Client: A loop leucine, next to a proline and close to an aspartate, marks my site on a bacterial anaerobic ribonucleoside-triphosphate reductase-activating protein.

The target sequence is: MDTQIRIAGIIKESIVDGPGIRMVVFAQGCKHNCPGCHNPQTHSFEGGTLVPIDHILEIARKNPLLDGITLSGGEPFEQAEALAVLAREAKKLHLDVMTYTGYTYEYLVAKASDHKGWKDLLDESDILVDGRFELDKRNLLLKFRGSENQRIIDLKKTRESGKVVEVSWK

My starting minibinder, 66 residues long, is: MTREEKFEAYKRILRKKMEKMPDDVIEDTIEDREEVIRNPEFYFDRDLFMAKVIIEAAEEVLEERR

Here is the predicted structure of the unmutated complex.
């Protein structure tokens, strides 16, 4: 397939960007402009490198250490169509999918009909970390999120129940 | 955590994963990460750090199997 995404980079193995051992794909481009953002280099829509998703999948396929992929960076939902394809193909490799976003889940659902790929990316993601990083709510003790307003959402249980279900770490 | 504490903590996690793998997969993993070490200009610092952790973890698992 010829689908491409613009990325700031790939981290081959991370233990700090979700549960287990994950490959992290940093999407390039973000409009949120959060004060204290951890990835300011990812804000430009003209930066980064345009990469076929087959290349990313090949890197993941050849790495037996991985439990999943994490879609992060700037704002993954700015490239939702391509990232939904990547997520779907990653799940065929038995990798779960965790997606970070500066939007809220409710906003994404409400606006999904206006934005190609938003529904698909939500459907292909297993875990969503939603909400903007808010410096005044920063808490360094939080797992996999930087500020208290952010949620870690179990998307499978949320789709099944019709209500936001947050992940419980037990 | 200090860098040394991170190294040991991450190595423990990686060893646990690799203890379930056959020797040839572990040996391939070492080779793949040696390529990262030999070509550092193509990788992020986090990948360089993890490559060193992975190689040491893999070598320890293989040694314990002898």
């Amino acid at each position: 397939m010829d689908t491409q995404i613009r990325i700031a980079g790939i981290i081959k193995e991370s233990i700090v960007d979700g549960p287990g051992i994950r490959m992290v794909v940093f999407a390039q481009g973000c409009k949120h402009n959060c004060p204290g953002c951890h990835n300011p280099q990812t804000h430009s829509f003209e930066g980064g490198t345009l990469v076929p998703i087959d290349h990313i999948l090949e890197i993941a396929r050849k790495n037996p250490l991985l439990d999943g992929i994490t879609l992060s960076g700037g704002e993954p939902f700015e490239q939702a169509e391509a990232l939904a394809v990547l997520a779907r193909e990653a799940k065929k490799l038995h990798l779960d999918v965790m997606t970070y976003t500066g939007y809220t889940y409710e906003y994404l659902v409400a606006k999904a009909s206006d934005h190609k790929g938003w529904k698909d990316l939500l459907d292909e993601s297993d875990i969503l970390v939603d909400g903007r990083f808010e410096l005044d709510k920063r808490n360094l003790l939080l797992k996999f999120r930087g500020s208290e307003n952010q949620r870690i959402i179990d998307l499978k249980k949320t789709r099944e129940s019709g209500k936001v279900v947050e992940v419980s770490w037990k | 955590m200090t860098r040394e504490e991170k190294f040991e903590a991450y190595k423990r996690i990686l060893r646990k994963k690799m203890e379930k793998m056959p020797d040839d997969v572990i040996e391939d993993t070492i080779e793949d990460r040696e390529e990262v070490i030999r070509n550092p200009e193509f990788y992020f610092d986090r990948d360089l750090f993890m490559a060193k952790v992975i190689i040491e973890a893999a070598e320890e698992v293989l040694e314990e199997r002898r």

Consultant: That is the target's Leu65, which all three binder helices touch. Every structure and binding effect we discuss is computed, not measured.

Client: Mutations are always in the binder. What about Thr29 to Val, Arg46 to Tyr and Asp47 to Ala?

Consultant: Thr29 grazes target Pro64 and Leu65. Arg46 touches target Ile11, hydrogen-bonds to Ser14 and pairs with Asp17, while Asp47 bonds to the backbone of target Lys12. The variant ranks worse, so the start remains the parent, the design we build on. Val29 meets target Pro64, and Tyr46 reaches target Ile11 and the Glu13 backbone, but Ala47 has no steady partner. Other contacts with target Lys12 also disappear, which may explain the decline.

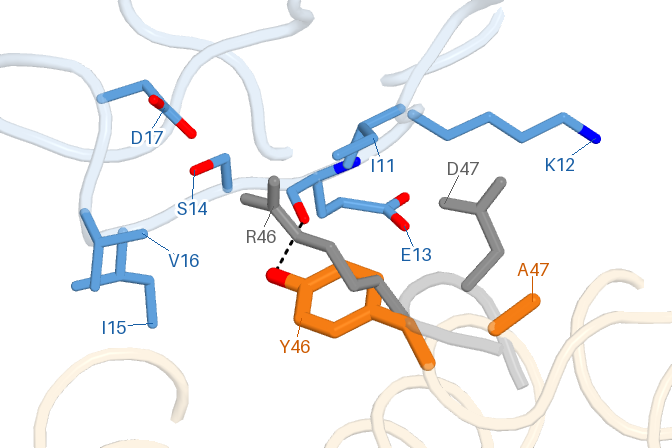
Arg46 to Tyr and Asp47 to Ala near target Ile11, Lys12 and Asp17, with old side chains gray, new ones orange and target residues blue. In every panel, a dashed line is a polar contact in that particular model; the text counts only contacts that most of the models share.

Client: And Thr29 to Val with Met21 to Leu and Arg46 to Met?

Consultant: Loop residue Met21 lies against target Pro64 and Leu65; the others start as before. This ranks better and becomes the parent. Leu21 and Val29 both rest on target Pro64, and Met46 keeps only target Ile11. Nonpolar cover for the proline may help, though no mutation is isolated.

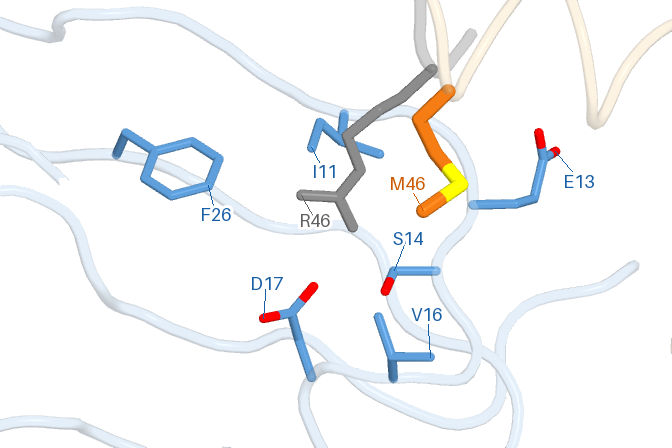
Arg46 to Met near target Ile11, Ser14 and Asp17.

Client: What does Lys17 to Glu do?

Consultant: Lys17, in the first helix, lies across target Ile21 and Leu65 and forms a salt bridge with Asp67. The mutation is predicted to impair binding severely. No reliable pose emerges, plausibly because an attractive charge pair becomes two repelling acids.

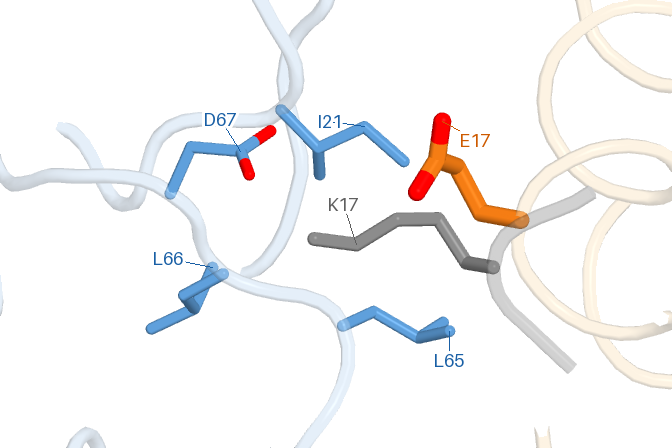
Lys17 to Glu near target Ile21, Leu65 and Asp67.

Client: Suppose Lys17 to Glu comes with Leu21 to Phe, Asp32 to Glu and Val36 to Glu?

Consultant: Besides Lys17's contacts, this involves Leu21 on target Pro64 and Val36 on target Lys12; Asp32 has no steady partner. It ranks far worse, and its placement is uncertain. The charge reversal could suffice, so we learn little about the rest.

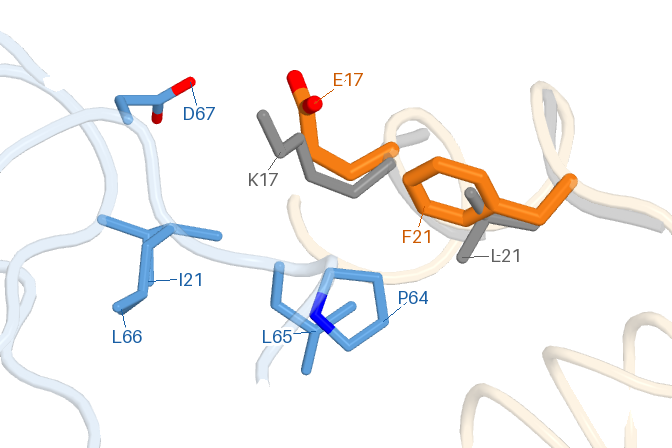
Lys17 to Glu and Leu21 to Phe near target Pro64 and Asp67.

Client: How about Ile13 to Ser, Lys17 to His, Tyr43 to Gly and Ile54 to Leu?

Consultant: Ile13 touches target Ile15 and Ile21, Lys17 has its salt bridge, Tyr43 meets target Lys12, and Ile54 sits against target Glu13 and Leu65. This is expected to be a much weaker binder. His17 offers target Asp67 a hydrogen bond instead, Ser13 and Gly43 hardly reach the target, and Leu54 keeps the same partners. Lost packing and lost charge pairing probably add up.

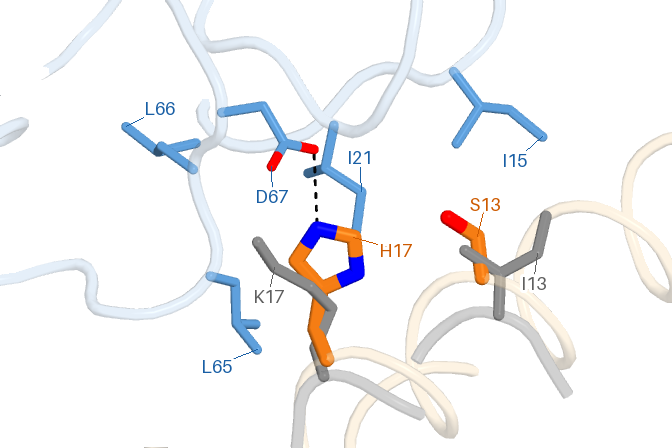
Lys17 to His and Ile13 to Ser near target Ile15, Ile21 and Asp67.

Client: And Glu59 to Gln?

Consultant: Glu59, in the third helix, makes no lasting target contact. The ranking is essentially unchanged, and the parent stays. Gln59 finds no partner either.

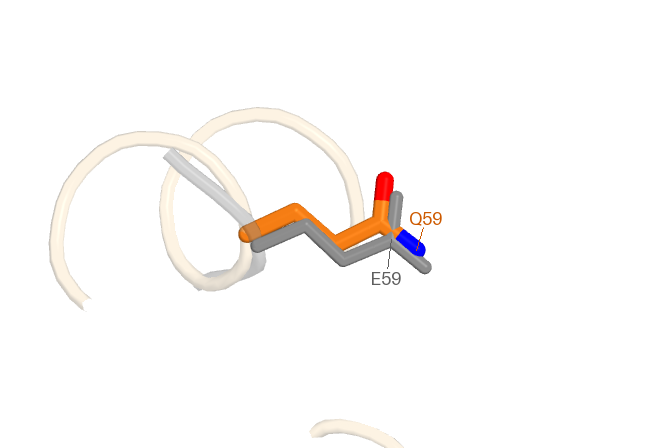
Glu59 to Gln, with no target residue close enough to draw.

Client: What about Val25 to His, Phe44 to Tyr and Asp47 to Glu?

Consultant: Val25 touches target Pro64, Phe44 covers the target strand from Gly9 to Ile11, and Asp47 holds the backbone of target Lys12. The variant is predicted to bind far worse. Without a dependable pose, contacts cannot tell us which mutation is responsible.

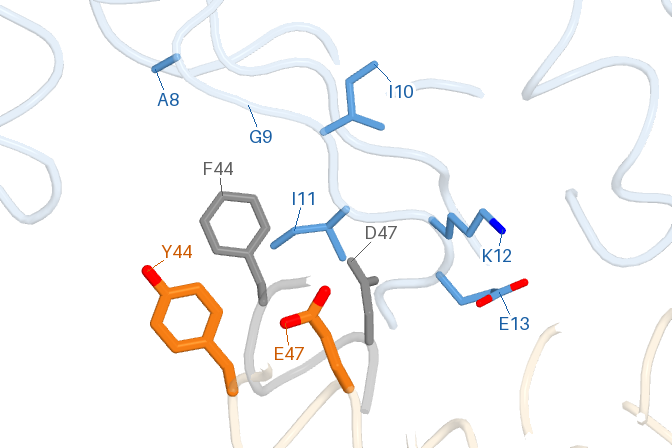
Asp47 to Glu and Phe44 to Tyr near target Gly9 through Lys12.

Client: And Leu14 to Tyr, Arg33 to Lys and Phe44 to Met?

Consultant: Leu14 touches target Ile21, and Phe44 covers the strand. Arg33 pairs with target Glu13 and bonds to Asn63, but lies near the like charge of target Lys12. This round ranks worse. Tyr14 gains broader packing and a hydrogen bond to target Glu13, yet Lys33 and Met44 both disengage. Those losses seem to outweigh the gain.

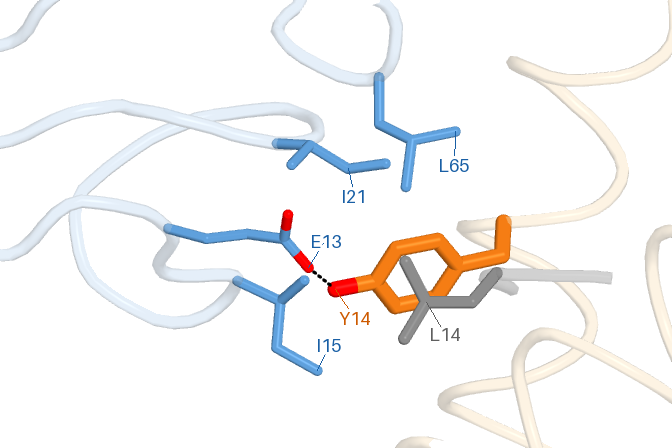
Leu14 to Tyr near target Glu13, Ile15, Ile21 and Leu65.

Client: What about Arg33 to His alone?

Consultant: Arg33, in the second helix, has that mixed setting between target Lys12 and Glu13. The mutation is predicted to improve binding and is carried forward. His33 lies against both and hydrogen-bonds to the glutamate. Being mostly neutral, histidine probably eases repulsion from the lysine while keeping a polar link.

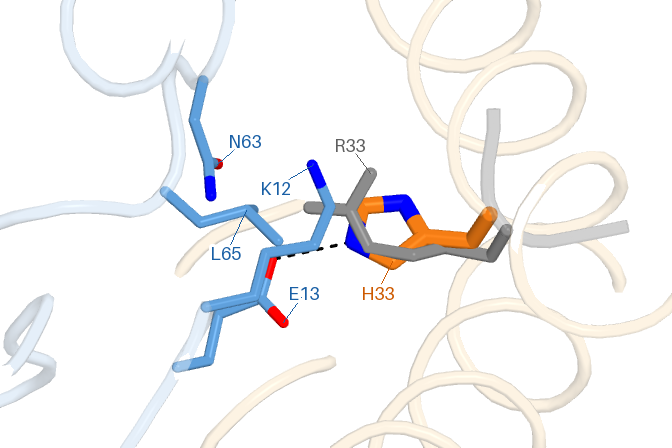
Arg33 to His near target Lys12, Glu13 and Asn63.

Client: Then Ile13 to Val, Leu14 to Met, Phe44 to Tyr and Met46 to Ser?

Consultant: In this parent, Ile13 only brushes target Ile15 and Ile21, Leu14 touches target Ile21 and Leu65, Phe44 covers the strand, and Met46 meets target Ile11. The result is expected to be a stronger binder and becomes the parent. Val13 settles onto both its isoleucines, Met14 keeps target Ile21, and Ser46 makes little contact. Tyr44 preserves the ring packing and adds a hydrogen bond to the backbone of target Ala8. That bond and the valine's fit are plausible contributors, though neither is isolated.

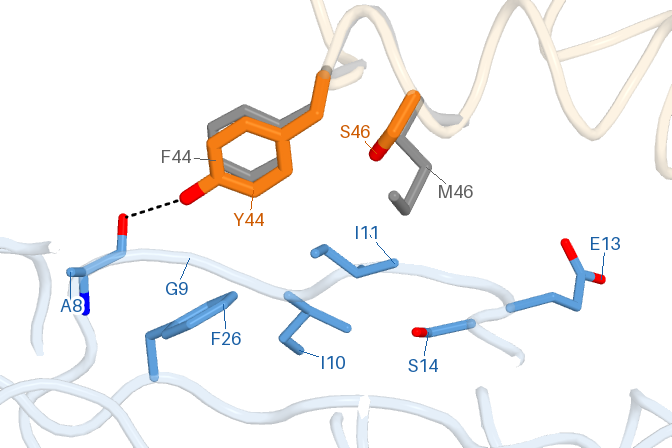
Phe44 to Tyr and Met46 to Ser near target Ala8 through Ile11.

Client: What of Met14 to Leu, Val25 to Ile and Val29 to Glu?

Consultant: Met14 touches target Ile21, and both valines contact target Pro64. This ranks far worse, with no trustworthy pose. Putting a charge against the nonpolar proline ring is my suspect, but the extra bulk of Ile25 could also matter.

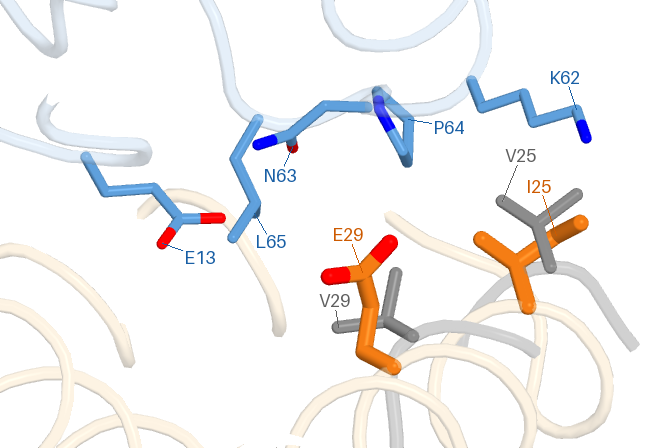
Val29 to Glu and Val25 to Ile near target Pro64 and Leu65.

Client: And Pro22 to Ser?

Consultant: Pro22 sits in a loop without a steady target partner. Predicted binding is about the same, so the parent keeps proline. Serine also stays out of the interface.

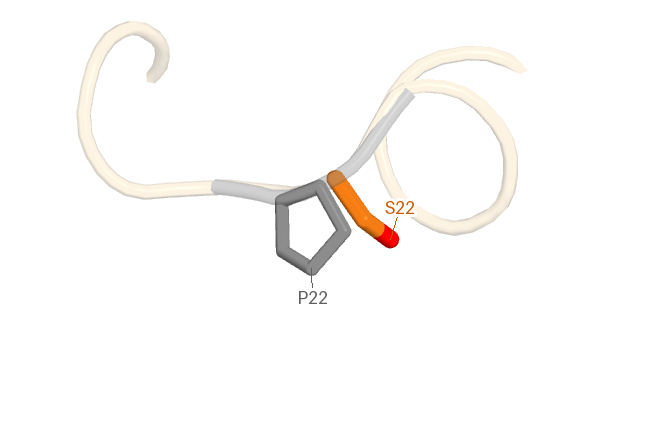
Pro22 to Ser, with no target residue close enough to draw.

Client: What does Ile54 to Phe do?

Consultant: Ile54 reaches from the third helix to target Glu13 and Leu65. This single mutation is predicted to impair binding greatly. No convincing pose remains, suggesting that a rigid ring does not fit the space isoleucine fills.

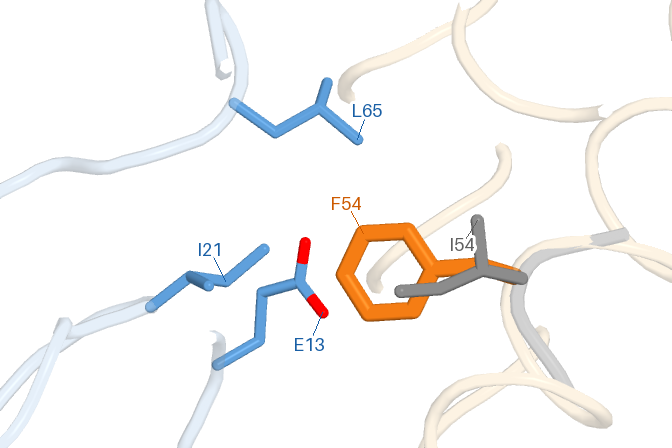
Ile54 to Phe near target Glu13, Ile21 and Leu65.

Client: How about Tyr10 to Trp, Lys17 to Arg, Val25 to Tyr and Ser46 to Asn?

Consultant: Tyr10 rests on target Ile15, Lys17 pairs with target Asp67, Val25 meets target Pro64, and Ser46 skims target Ile11. The combination ranks far worse and cannot be placed reliably. Every side chain grows, so crowding is possible, but that is conjecture.

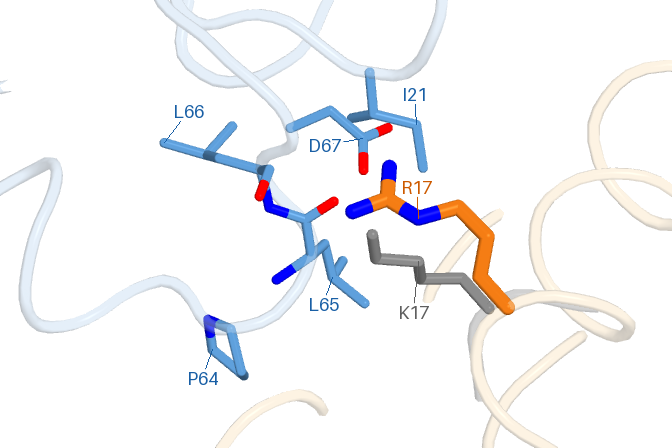
Lys17 to Arg near target Ile21, Leu65 and Asp67.

Client: And Tyr10 to Phe, Ser46 to Val and Ile54 to Tyr?

Consultant: Tyr10 and Ser46 start as just described, with Ile54 against target Glu13 and Leu65. A much weaker binder is expected. The pose is again unresolved, which fits the idea that binder position 54 has no room for a ring, although the other mutations may contribute.

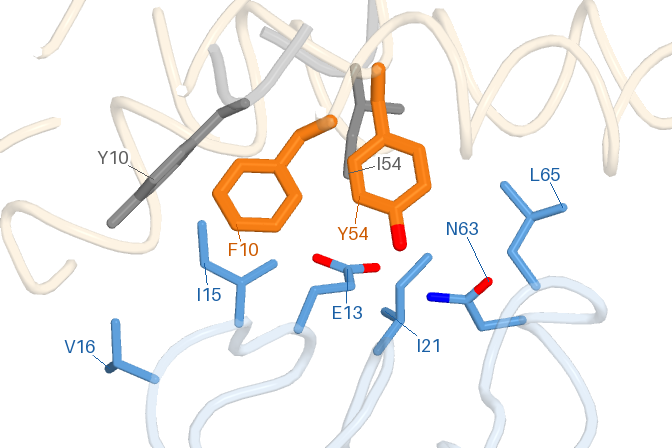
Ile54 to Tyr and Tyr10 to Phe near target Glu13, Ile15 and Leu65.

Client: What about Lys17 to Arg, Phe42 to Trp, Phe49 to Tyr and Ile54 to Val?

Consultant: Neither phenylalanine steadily touches the target, whereas Lys17 and Ile54 both lean on target Leu65. This is predicted to bind far worse. Arg17 retains the salt bridge but trades packing against that leucine for a bond to its backbone. Val54 loses target Glu13, which binder Met50 picks up. These modest shifts do not readily explain so large a drop.

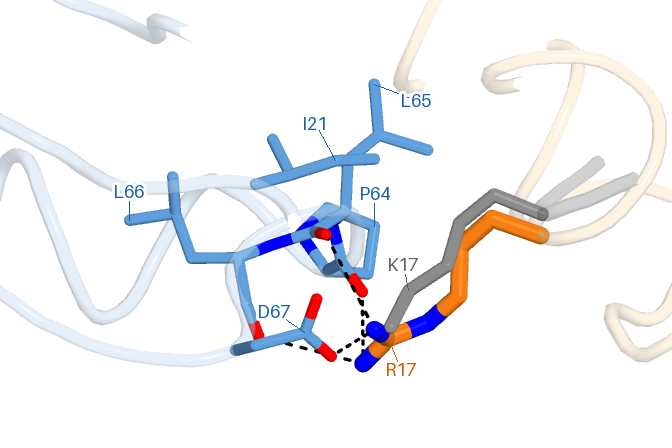
Lys17 to Arg near target Ile21, Leu65 and Asp67.

Client: And Arg15 to Lys, Lys16 to Arg, Ser46 to Ala and Asp47 to Asn?

Consultant: Of these, only Asp47 is well engaged, touching target Ile11 and Lys12 and bonding to the latter's backbone. The variant ranks worse. Asn47 bonds to the backbones of target Ile10 and Lys12 but loses the packing, and binder His33 slips off that lysine. Removing a negative charge beside it may be the cost.

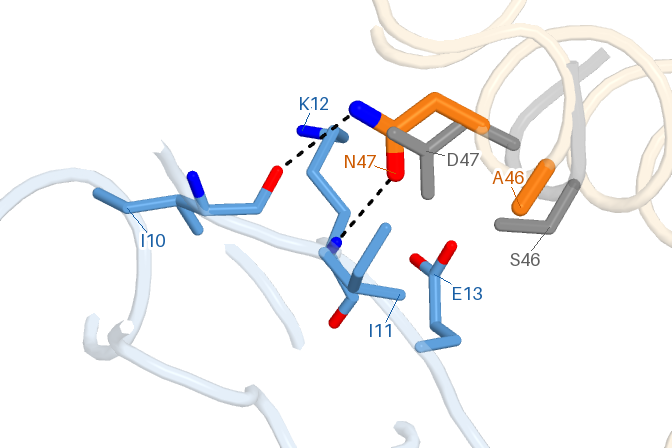
Asp47 to Asn and Ser46 to Ala near target Ile10, Ile11 and Lys12.

Client: What about Leu21 to Asn, Tyr44 to Phe, Asp47 to Thr and Ile54 to Leu?

Consultant: Leu21 covers target Pro64, Tyr44 and Asp47 bond to the target backbone, and Ile54 meets target Glu13 and Leu65. Together these are predicted to impair binding sharply, leaving no credible pose. Removing the hydroxyl and carboxylate behind those bonds may matter, but the effects cannot be separated.

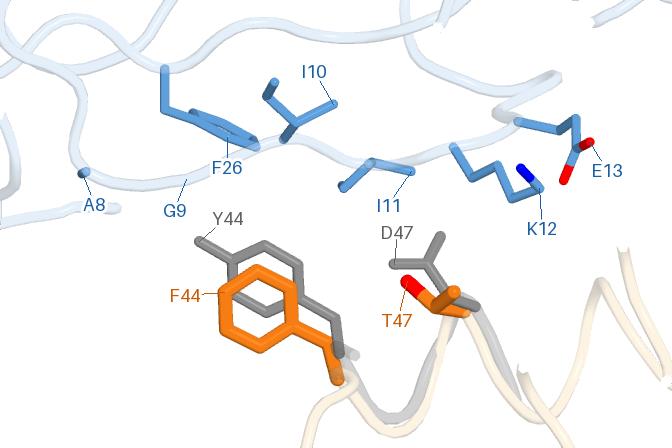
Tyr44 to Phe and Asp47 to Thr near target Ala8 through Lys12.

Client: Which design comes out best overall?

Consultant: The parent carrying Val13, Met14, Leu21, Val29, His33, Tyr44 and Ser46. It ranks far better than the start, and its interface is predicted with confidence.

Its sequence is: MTREEKFEAYKRVMRKKMEKLPDDVIEDVIEDHEEVIRNPEFYYDSDLFMAKVIIEAAEEVLEERR

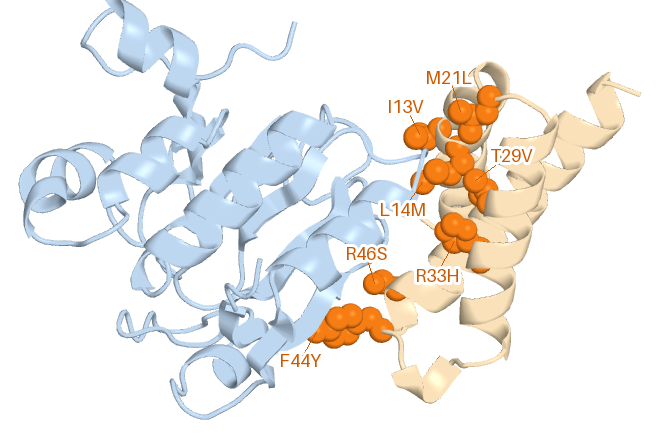
The whole final complex, with the target pale blue, the binder pale orange and side chains that differ from the start as orange spheres.

Client: So what does this target want from a binder?

Consultant: The predictions favor nonpolar cover for two patches. Binder Tyr10, Val13 and Met14 cover target Ile15 and Ile21, while binder Met18, Leu21, Val25, Val29 and Ile54 surround target Pro64 and Leu65.

Around those patches, they favor lysine at binder position 17 for target Asp67, and histidine at 33 where target Lys12 and Glu13 put opposite charges side by side. Binder Asp32 and Val36 also engage that lysine. Binder Tyr44 and Asp47 supply hydrogen bonds to the target backbone, though their support comes from combined mutations.

The clearest things to avoid are an acid at binder position 17 and an aromatic ring at 54. More tentatively, the predictions discourage charge against target Pro64 and replacing binder Asp47. Even conservative swaps at binder positions 17, 47 and 54 appear only in variants that rank worse, so shape seems to matter alongside chemistry.